User: The target is a carrier domain-containing protein from Streptomyces.

Target sequence: MTAEAPITQRAISAVVQASIASELGLPEEERVDRRTAFVDLGLDSAALIGLAGAVTEELGFEVPTEWLFDHPTVHSLSAFLADALAAPEPARG

Starting minibinder: NNLLNPGESRDEAIERLFREYRDTIERDVDDAYRELGLSDEEEKERIVEEALKAKGRGRRTIDEIVRRIKRRKAQQ

In silico complex, binder last:
């Protein structure tokens, strides 16, 4: 069995966008701009905390709220998460 | 990065974020109590502290707390 394919940045972007829409009370189909900073999308502190938690739950991978400071857009966060979720497999050897 | 205020460290910004979250909970709970004609500062503080400890956090958790407050009043 080959290693499972890593989740793509596109798939992670969709998760993050859906989570943002939920926090903002928008339709789940709403696709917020991937390159707009979270604060400029209208996320307040409660929504930012909720976003990190929602993405954690959906991906099964812990996303600390602090990563939103390092990766403040859908594009940058999803790129980082795609890399982070790909990393654990080398330990198998 | 718009999340950091000028001169603010990352740790300070994270602390500010959670302080702002507490303020949002307090405001929304207080608004719900006022809408229902209720006043009980100790009960409101207990609700705020429970919200800060909840496993699910964020806007959806605050909204559920407010719905629960309103549901209890409707049952009286």
């Amino acid at each position: 069995m080959t290693a499972e394919a890593p989740i793509t940045q596109r798939a992670i972007s969709a998760v993050v966008q859906a989570s943002i829409a939920s926090e903002l009370g928008l339709p789940e189909e709403e696709r917020v701009d991937r390159r707009t900073a979270f604060v400029d999308l209208g996320l307040d502190s409660a929504a930012l905390i909720g976003l990190a938690g929602a993405v954690t739950e959906e991906l099964g991978f812990e996303v600390p709220t602090e990563w939103l400071f390092d990766h403040p857009t859908v594009h940058s966060l999803s790129a980082f998460l795609a890399d982070a979720l790909a990393a654990p497999e080398p330990a198998r050897g | 990065n718009n999340l950091l205020n000028p001169g603010e460290s990352r740790d300070e910004a994270i602390e500010r974020l959670f302080r702002e979250y507490r303020d949002t909970i307090e405001r929304d709970v207080d608004d719900a109590y006022r809408e229902l004609g209720l006043s009980d500062e100790e009960e409101k503080e207990r609700i705020v502290e429970e919200a800060l400890k909840a496993k699910g956090r964020g806007r959806r958790t605050i909204d559920e707390i407010v719905r629960r407050i309103k549901r209890r009043k409707a049952q009286q």

Advisor: All structures and outcomes here are computed predictions, not laboratory measurements.

User: What does changing the binder's arginine 10 to histidine do?

Advisor: Arg10, in helix 1, forms salt bridges with the target's Glu66 and Asp70 and hydrogen bonds to the Glu66 backbone. The predicted effect is neutral, so Arg10 stays. His10 hydrogen bonds to target Asp70 and rests against Phe69, which may offset the lost charge pairs.

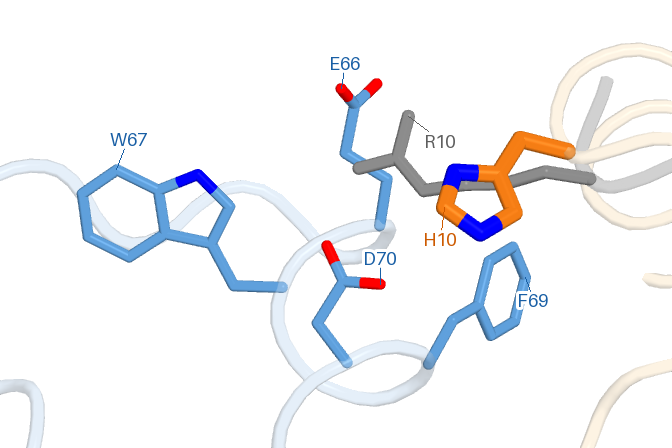
Arginine 10 (gray) to histidine (orange), with target Glu66, Trp67, Phe69 and Asp70 in blue. Throughout, dashed lines are the polar contacts of just the one model drawn; the description keeps to bonds found in a majority of the models.

User: What about glutamate 20 to glutamine with glycine 58 to methionine?

Advisor: Glu20, in helix 1, hydrogen bonds to target Ser45, while Gly58, in a loop, grazes target Ala46, Ile49 and Gly50. The predicted effect is strongly negative, and both are dropped. No reliable binding arrangement emerges. Methionine may not fit where glycine sits, but either substitution could be responsible.

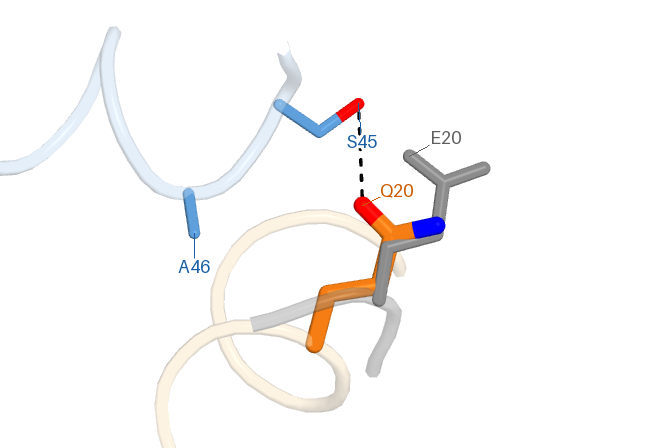
Glutamate 20 to glutamine, beside target Ser45 and Ala46.

User: And arginine 57 to glycine?

Advisor: This loop arginine only brushes the target's Ile49 and Gly50. Here the predicted effect is positive, making this design the running best. Gly57 has the same faint contacts, while binder Leu17 reaches target Thr65 and binder Arg10 stops packing against Glu66. Shedding a long, charged side chain near a nonpolar surface may help the loop settle.

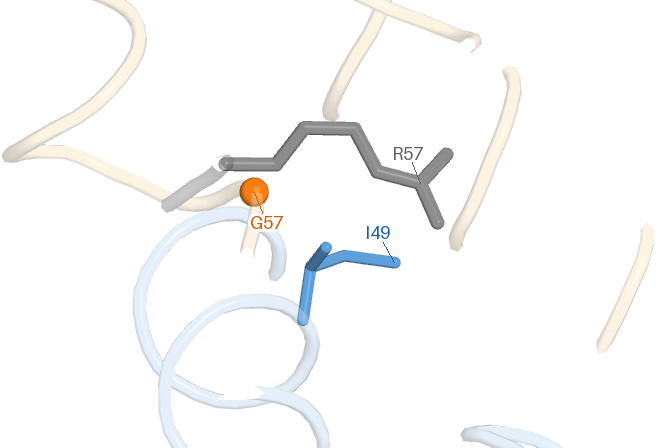
Arginine 57 to glycine, near target Ile49.

User: How does tyrosine 21 to isoleucine fare?

Advisor: Tyr21, in helix 1, lies against the target's Ala46 and Ile49. The substitution has a large negative predicted effect, so tyrosine remains. The binder's placement becomes uncertain, perhaps because a shorter, branched side chain cannot cover this patch as the ring does.

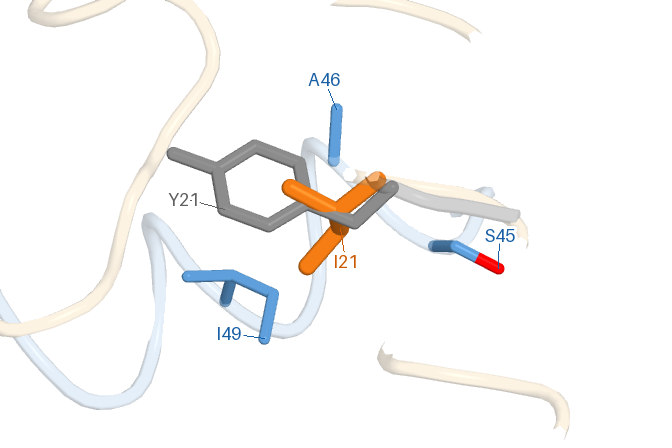
Tyrosine 21 to isoleucine, overlaid on the earlier pose, with target Ser45, Ala46 and Ile49.

User: What happens with alanine 13 to phenylalanine?

Advisor: Ala13, in helix 1, touches the target's Phe69. The predicted effect is negative, and alanine is kept. Phe13 still meets that ring and binder Arg10 joins it, but binder Ile14 loses it, and binder Asn1 and Asn2 each lose a contact. The added bulk probably displaces its neighbours.

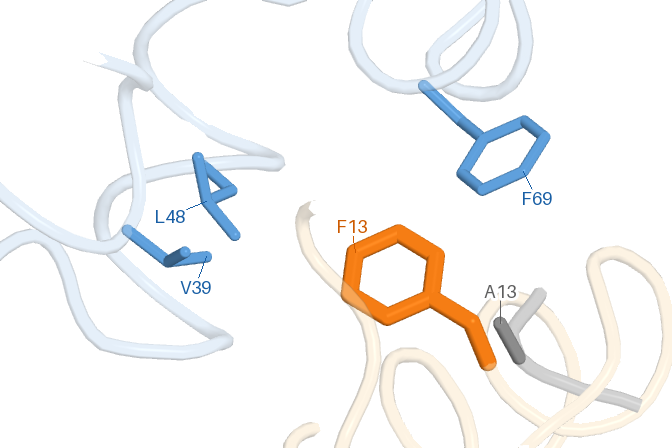
Alanine 13 to phenylalanine, with target Val39, Leu48 and Phe69.

User: And isoleucine 14 to methionine plus leucine 17 to glutamate?

Advisor: Both sit in helix 1, Ile14 against target Glu66 and Phe69, and Leu17 against target Ser45, Leu48, Ile49, Thr65 and Phe69. Their combined predicted effect is negative, so neither is retained. Met14 keeps the same partners, whereas Glu17 hydrogen bonds to Ser45 but loses Leu48, Ile49 and Thr65. A charge in this greasy patch is a plausible cause, though methionine may contribute.

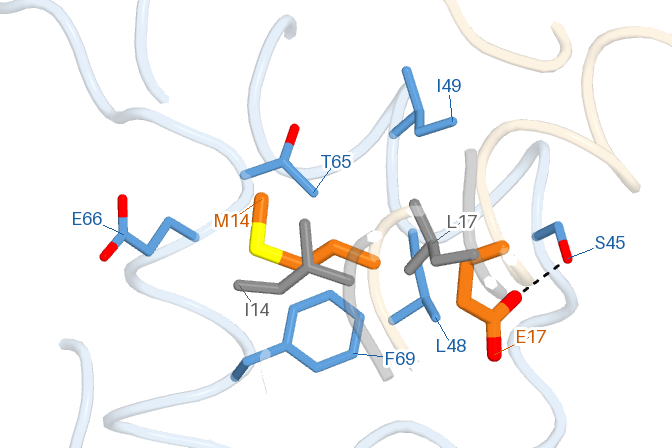
Isoleucine 14 to methionine and leucine 17 to glutamate, with target Ser45, Leu48, Ile49, Thr65, Glu66 and Phe69.

User: What about isoleucine 14 to tyrosine with tyrosine 21 to serine?

Advisor: Ile14 contacts target Glu66 and Phe69, and Tyr21 covers target Ala46 and Ile49. For this design the predicted effect is sharply negative, and the running best stands. No dependable complex is modelled. Serine, like isoleucine earlier, removes the ring at position 21, although crowding by Tyr14 could also matter.

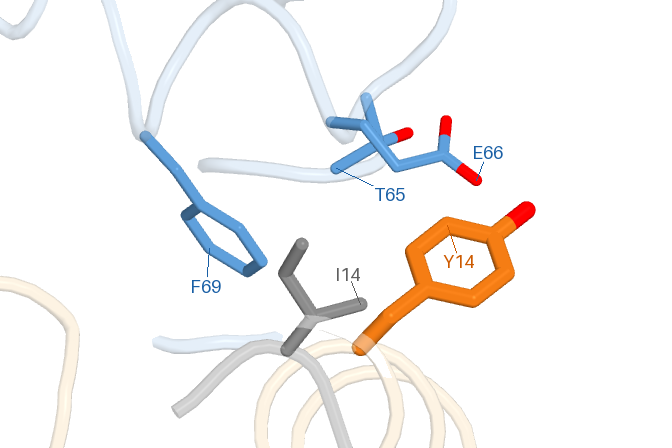
Isoleucine 14 to tyrosine, near target Thr65, Glu66 and Phe69.

User: What does arginine 59 to histidine do?

Advisor: In the running best, Arg59 of helix 3 only skims the target's Glu23 and Ala46. The predicted effect is strongly positive, and histidine is carried forward. His59 hydrogen bonds to target Asp44 and nestles against Ala46 and Ala47. Its compact ring seems to suit a spot where an acid adjoins small nonpolar residues.

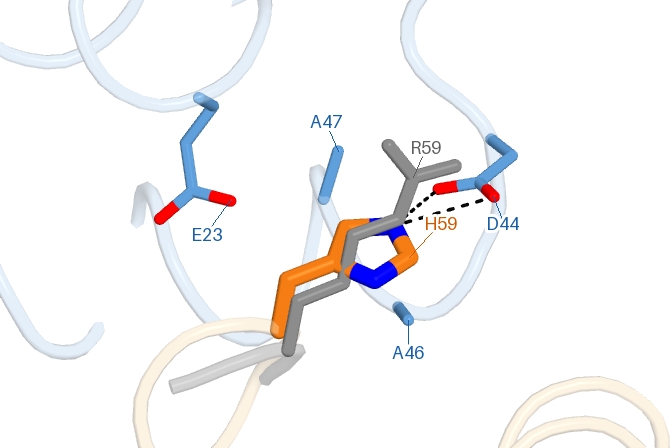
Arginine 59 to histidine, with target Glu23, Asp44, Ala46 and Ala47.

User: And leucine 3 to isoleucine?

Advisor: Leu3, in the N-terminal loop, leans on target Phe69. The prediction is essentially unchanged, so leucine stays. Ile3 keeps that contact and adds target Val39, but binder Asn1 and Asn2 lose hydrogen bonds to the target, and Asn2 leaves Val39. The gains and losses may cancel.

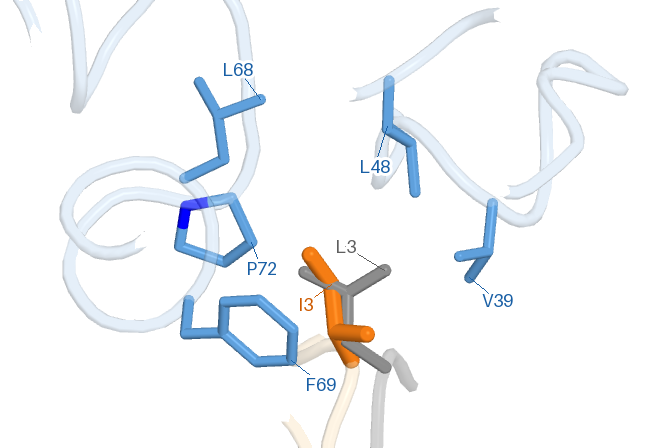
Leucine 3 to isoleucine, with target Val39, Leu48, Leu68 and Phe69.

User: How about leucine 4 to phenylalanine with glycine 58 to leucine?

Advisor: Both are loop residues: Leu4 touches target Phe69, and Gly58 lightly meets target Ala46, Ile49 and Gly50. A large negative predicted effect rules the pair out, and the binder has no convincing placement. Both designs that enlarge Gly58 fare badly, suggesting tight space or a need for glycine's flexibility, but neither isolates that substitution.

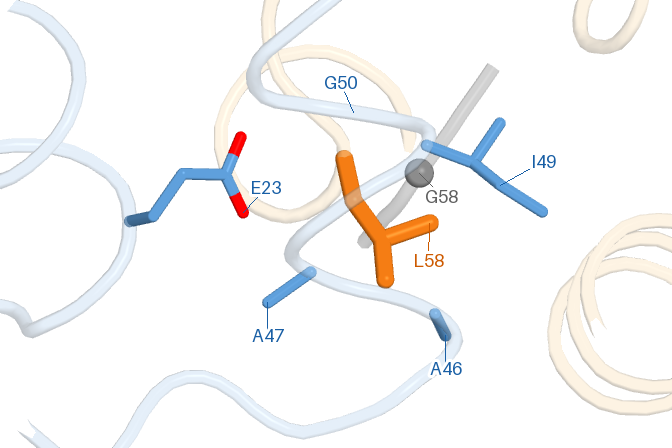
Glycine 58 to leucine, near target Ala46, Ala47, Ile49 and Gly50.

User: What about leucine 3 to isoleucine together with aspartate 63 to asparagine?

Advisor: Leu3 touches target Phe69, while Asp63, in helix 3, has no lasting target contact. The predicted effect is positive, and both enter the running best. Ile3 now meets target Leu48, Leu68 and Phe69. Binder Asn1, Arg10 and Ile14 gain target Ala37, Phe69 and Thr65, respectively, though Asn1 and Asn2 again lose their hydrogen bonds. Since Ile3 alone is neutral, Asn63 appears to matter, by itself or in combination. It stays off the target, so its contacts cannot explain why.

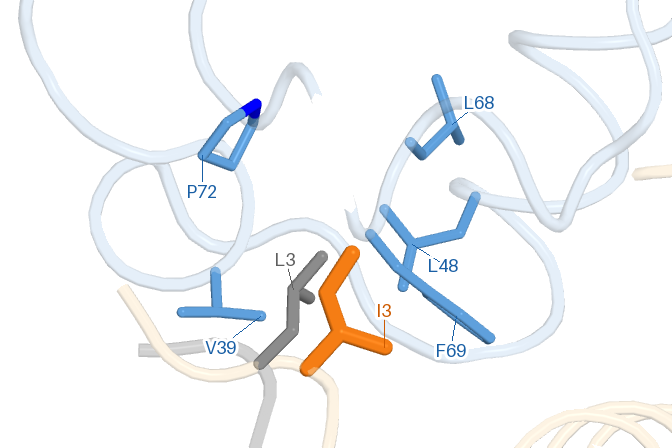
Leucine 3 to isoleucine, among target Val39, Leu48, Leu68 and Phe69.

User: And leucine 4 to methionine with glycine 57 to tyrosine?

Advisor: Leu4 rests on target Phe69, and Gly57 now grazes target Glu23 and Gly50. Together they have a strongly negative predicted effect and are discarded. The bound arrangement is unresolved. Tyrosine may restore unwanted bulk at position 57, though losing Leu4 could also hurt.

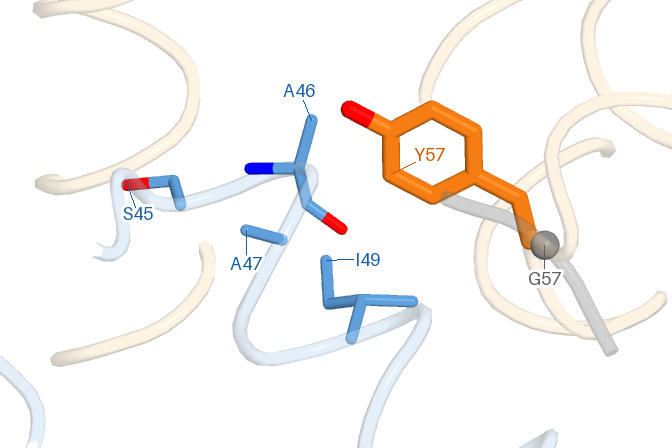
Glycine 57 to tyrosine, overlaid on the earlier pose, with target Ser45, Ala46, Ala47 and Ile49.

User: What happens with asparagine 1 to valine?

Advisor: Asn1, at the binder's tip, sits against target Ala37. The predicted effect is negative by a wide margin, so asparagine stays. Val1 scarcely reaches target Ala37 and Asp40, while binder Ile14 loses Thr65 and binder Leu17 gains Ile49. A polar amide may suit this edge better, but these small shifts hardly explain so large a drop.

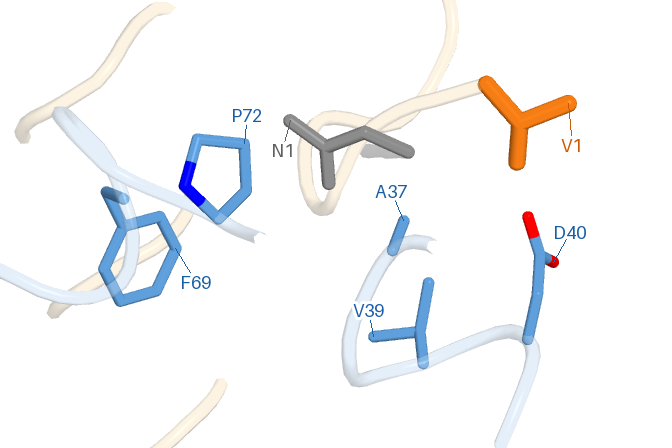
Asparagine 1 to valine, near target Ala37, Val39, Asp40 and Phe69.

User: How does leucine 17 to phenylalanine fare?

Advisor: Leu17 currently contacts the target's Ser45 and Phe69. The predicted effect is strongly negative, leaving leucine in place. Phe17 adds target Val39 and Leu48, but binder Ile3 loses Leu48 and Leu68, and binder Leu4 loses Phe69. The ring probably takes space that the N-terminal loop needs.

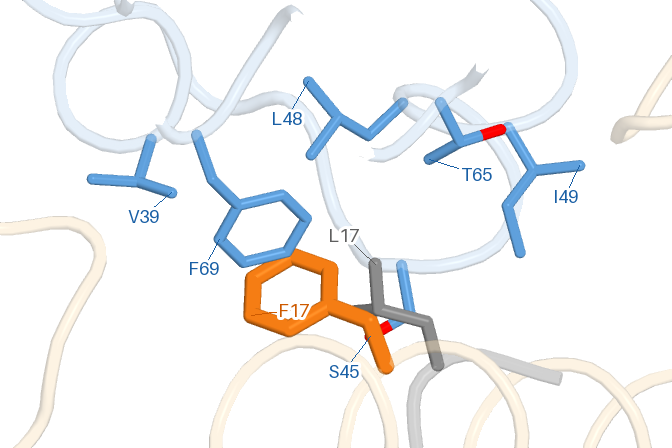
Leucine 17 to phenylalanine, with target Val39, Ser45, Leu48 and Phe69.

User: And threonine 24 to aspartate?

Advisor: Thr24, in helix 1, touches target Ala46. This substitution is rejected for its large negative predicted effect. No trustworthy pose results, possibly because a carboxylate is costly to bury against alanine, close to the target's acidic Asp44.

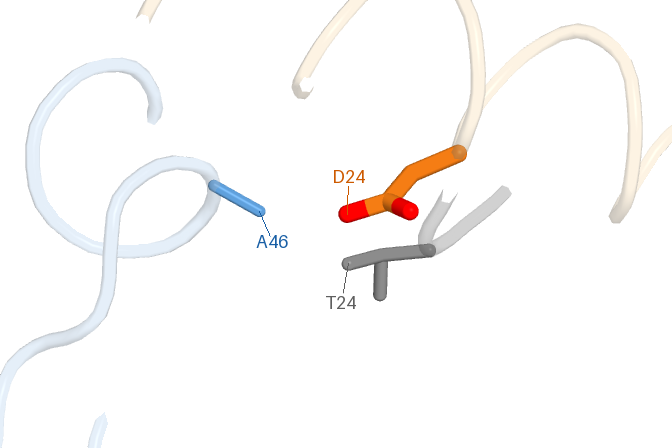
Threonine 24 to aspartate, beside target Ala46.

User: What about histidine 59 to arginine?

Advisor: His59 hydrogen bonds to target Asp44, lies against Asp44, Ala46 and Ala47, and bonds through its backbone to Glu23. The predicted effect is heavily negative, so histidine remains. Arg59 keeps the backbone bond and forms a salt bridge with Asp44, but the packing disappears and binder Thr24 leaves Ala46. A close fit apparently matters more here than pairing charges.

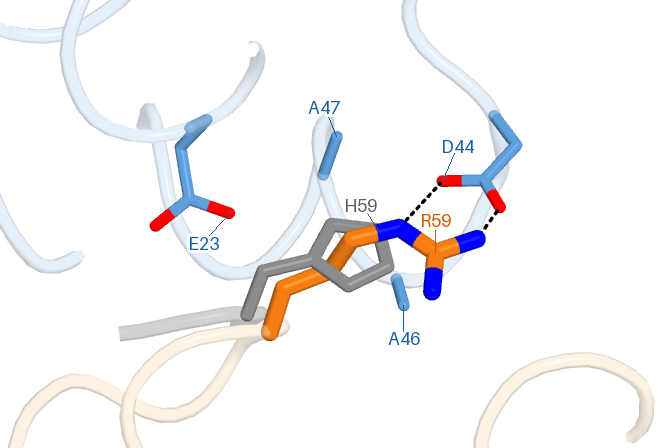
Histidine 59 to arginine, with target Glu23, Asp44, Ala46 and Ala47.

User: What does asparagine 1 to proline do?

Advisor: Asn1 rests on target Ala37. With a strongly negative predicted effect, the design is set aside. Pro1 merely brushes target Asp40, binder Ile3 trades Leu48 for Val39, and binder Arg10 and Ile14 lose packing while Leu17 gains some. Both valine and proline weaken the Ala37 contact, so asparagine may help position the loop.

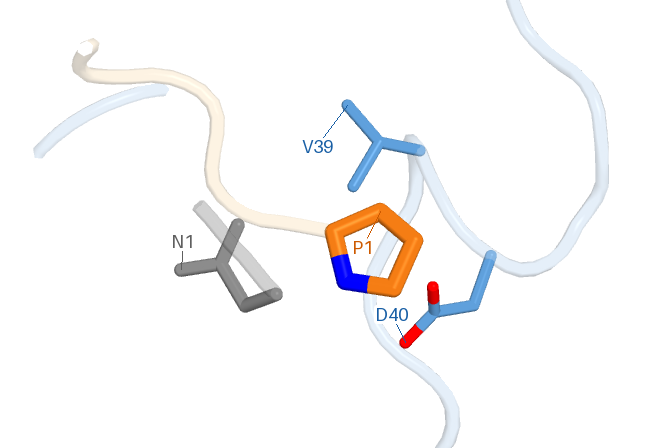
Asparagine 1 to proline, with the old binder overlaid on the new pose, near target Val39 and Asp40.

User: Which design is best overall, and what does this target want?

Advisor: The best combines leucine 3 to isoleucine, arginine 57 to glycine, arginine 59 to histidine and aspartate 63 to asparagine. Relative to the start, the predicted effect is strongly positive, and the interface is modelled with confidence.

Its sequence: NNILNPGESRDEAIERLFREYRDTIERDVDDAYRELGLSDEEEKERIVEEALKAKGGGHRTINEIVRRIKRRKAQQ

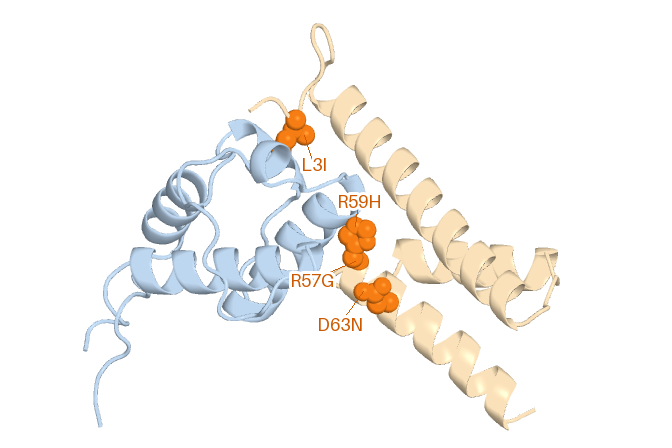
The final complex, with the target pale blue, the binder pale orange and changed side chains as orange spheres.

The predictions favor surrounding the target's Phe69 with aliphatic side chains: binder Ile3, Leu4, Ile14, Leu17 and a small Ala13. They also favor Asn1 against target Ala37, the ring of Tyr21 over target Ala46 and Ile49, and a compact, hydrogen-bonding His59 at target Asp44. Polar contacts join binder Glu20 to Ser45, Arg60 to Glu57 and Arg10 to Asp70, though position 10 tolerates histidine. Glycine looks safest at binder positions 57 and 58, with the evidence for 58 coming only from paired substitutions.

In the binder, the predictions disfavor phenylalanine at 13 or 17, valine or proline at 1, arginine at 59, losing the ring at 21, and an acidic side chain at 24 and probably at 17.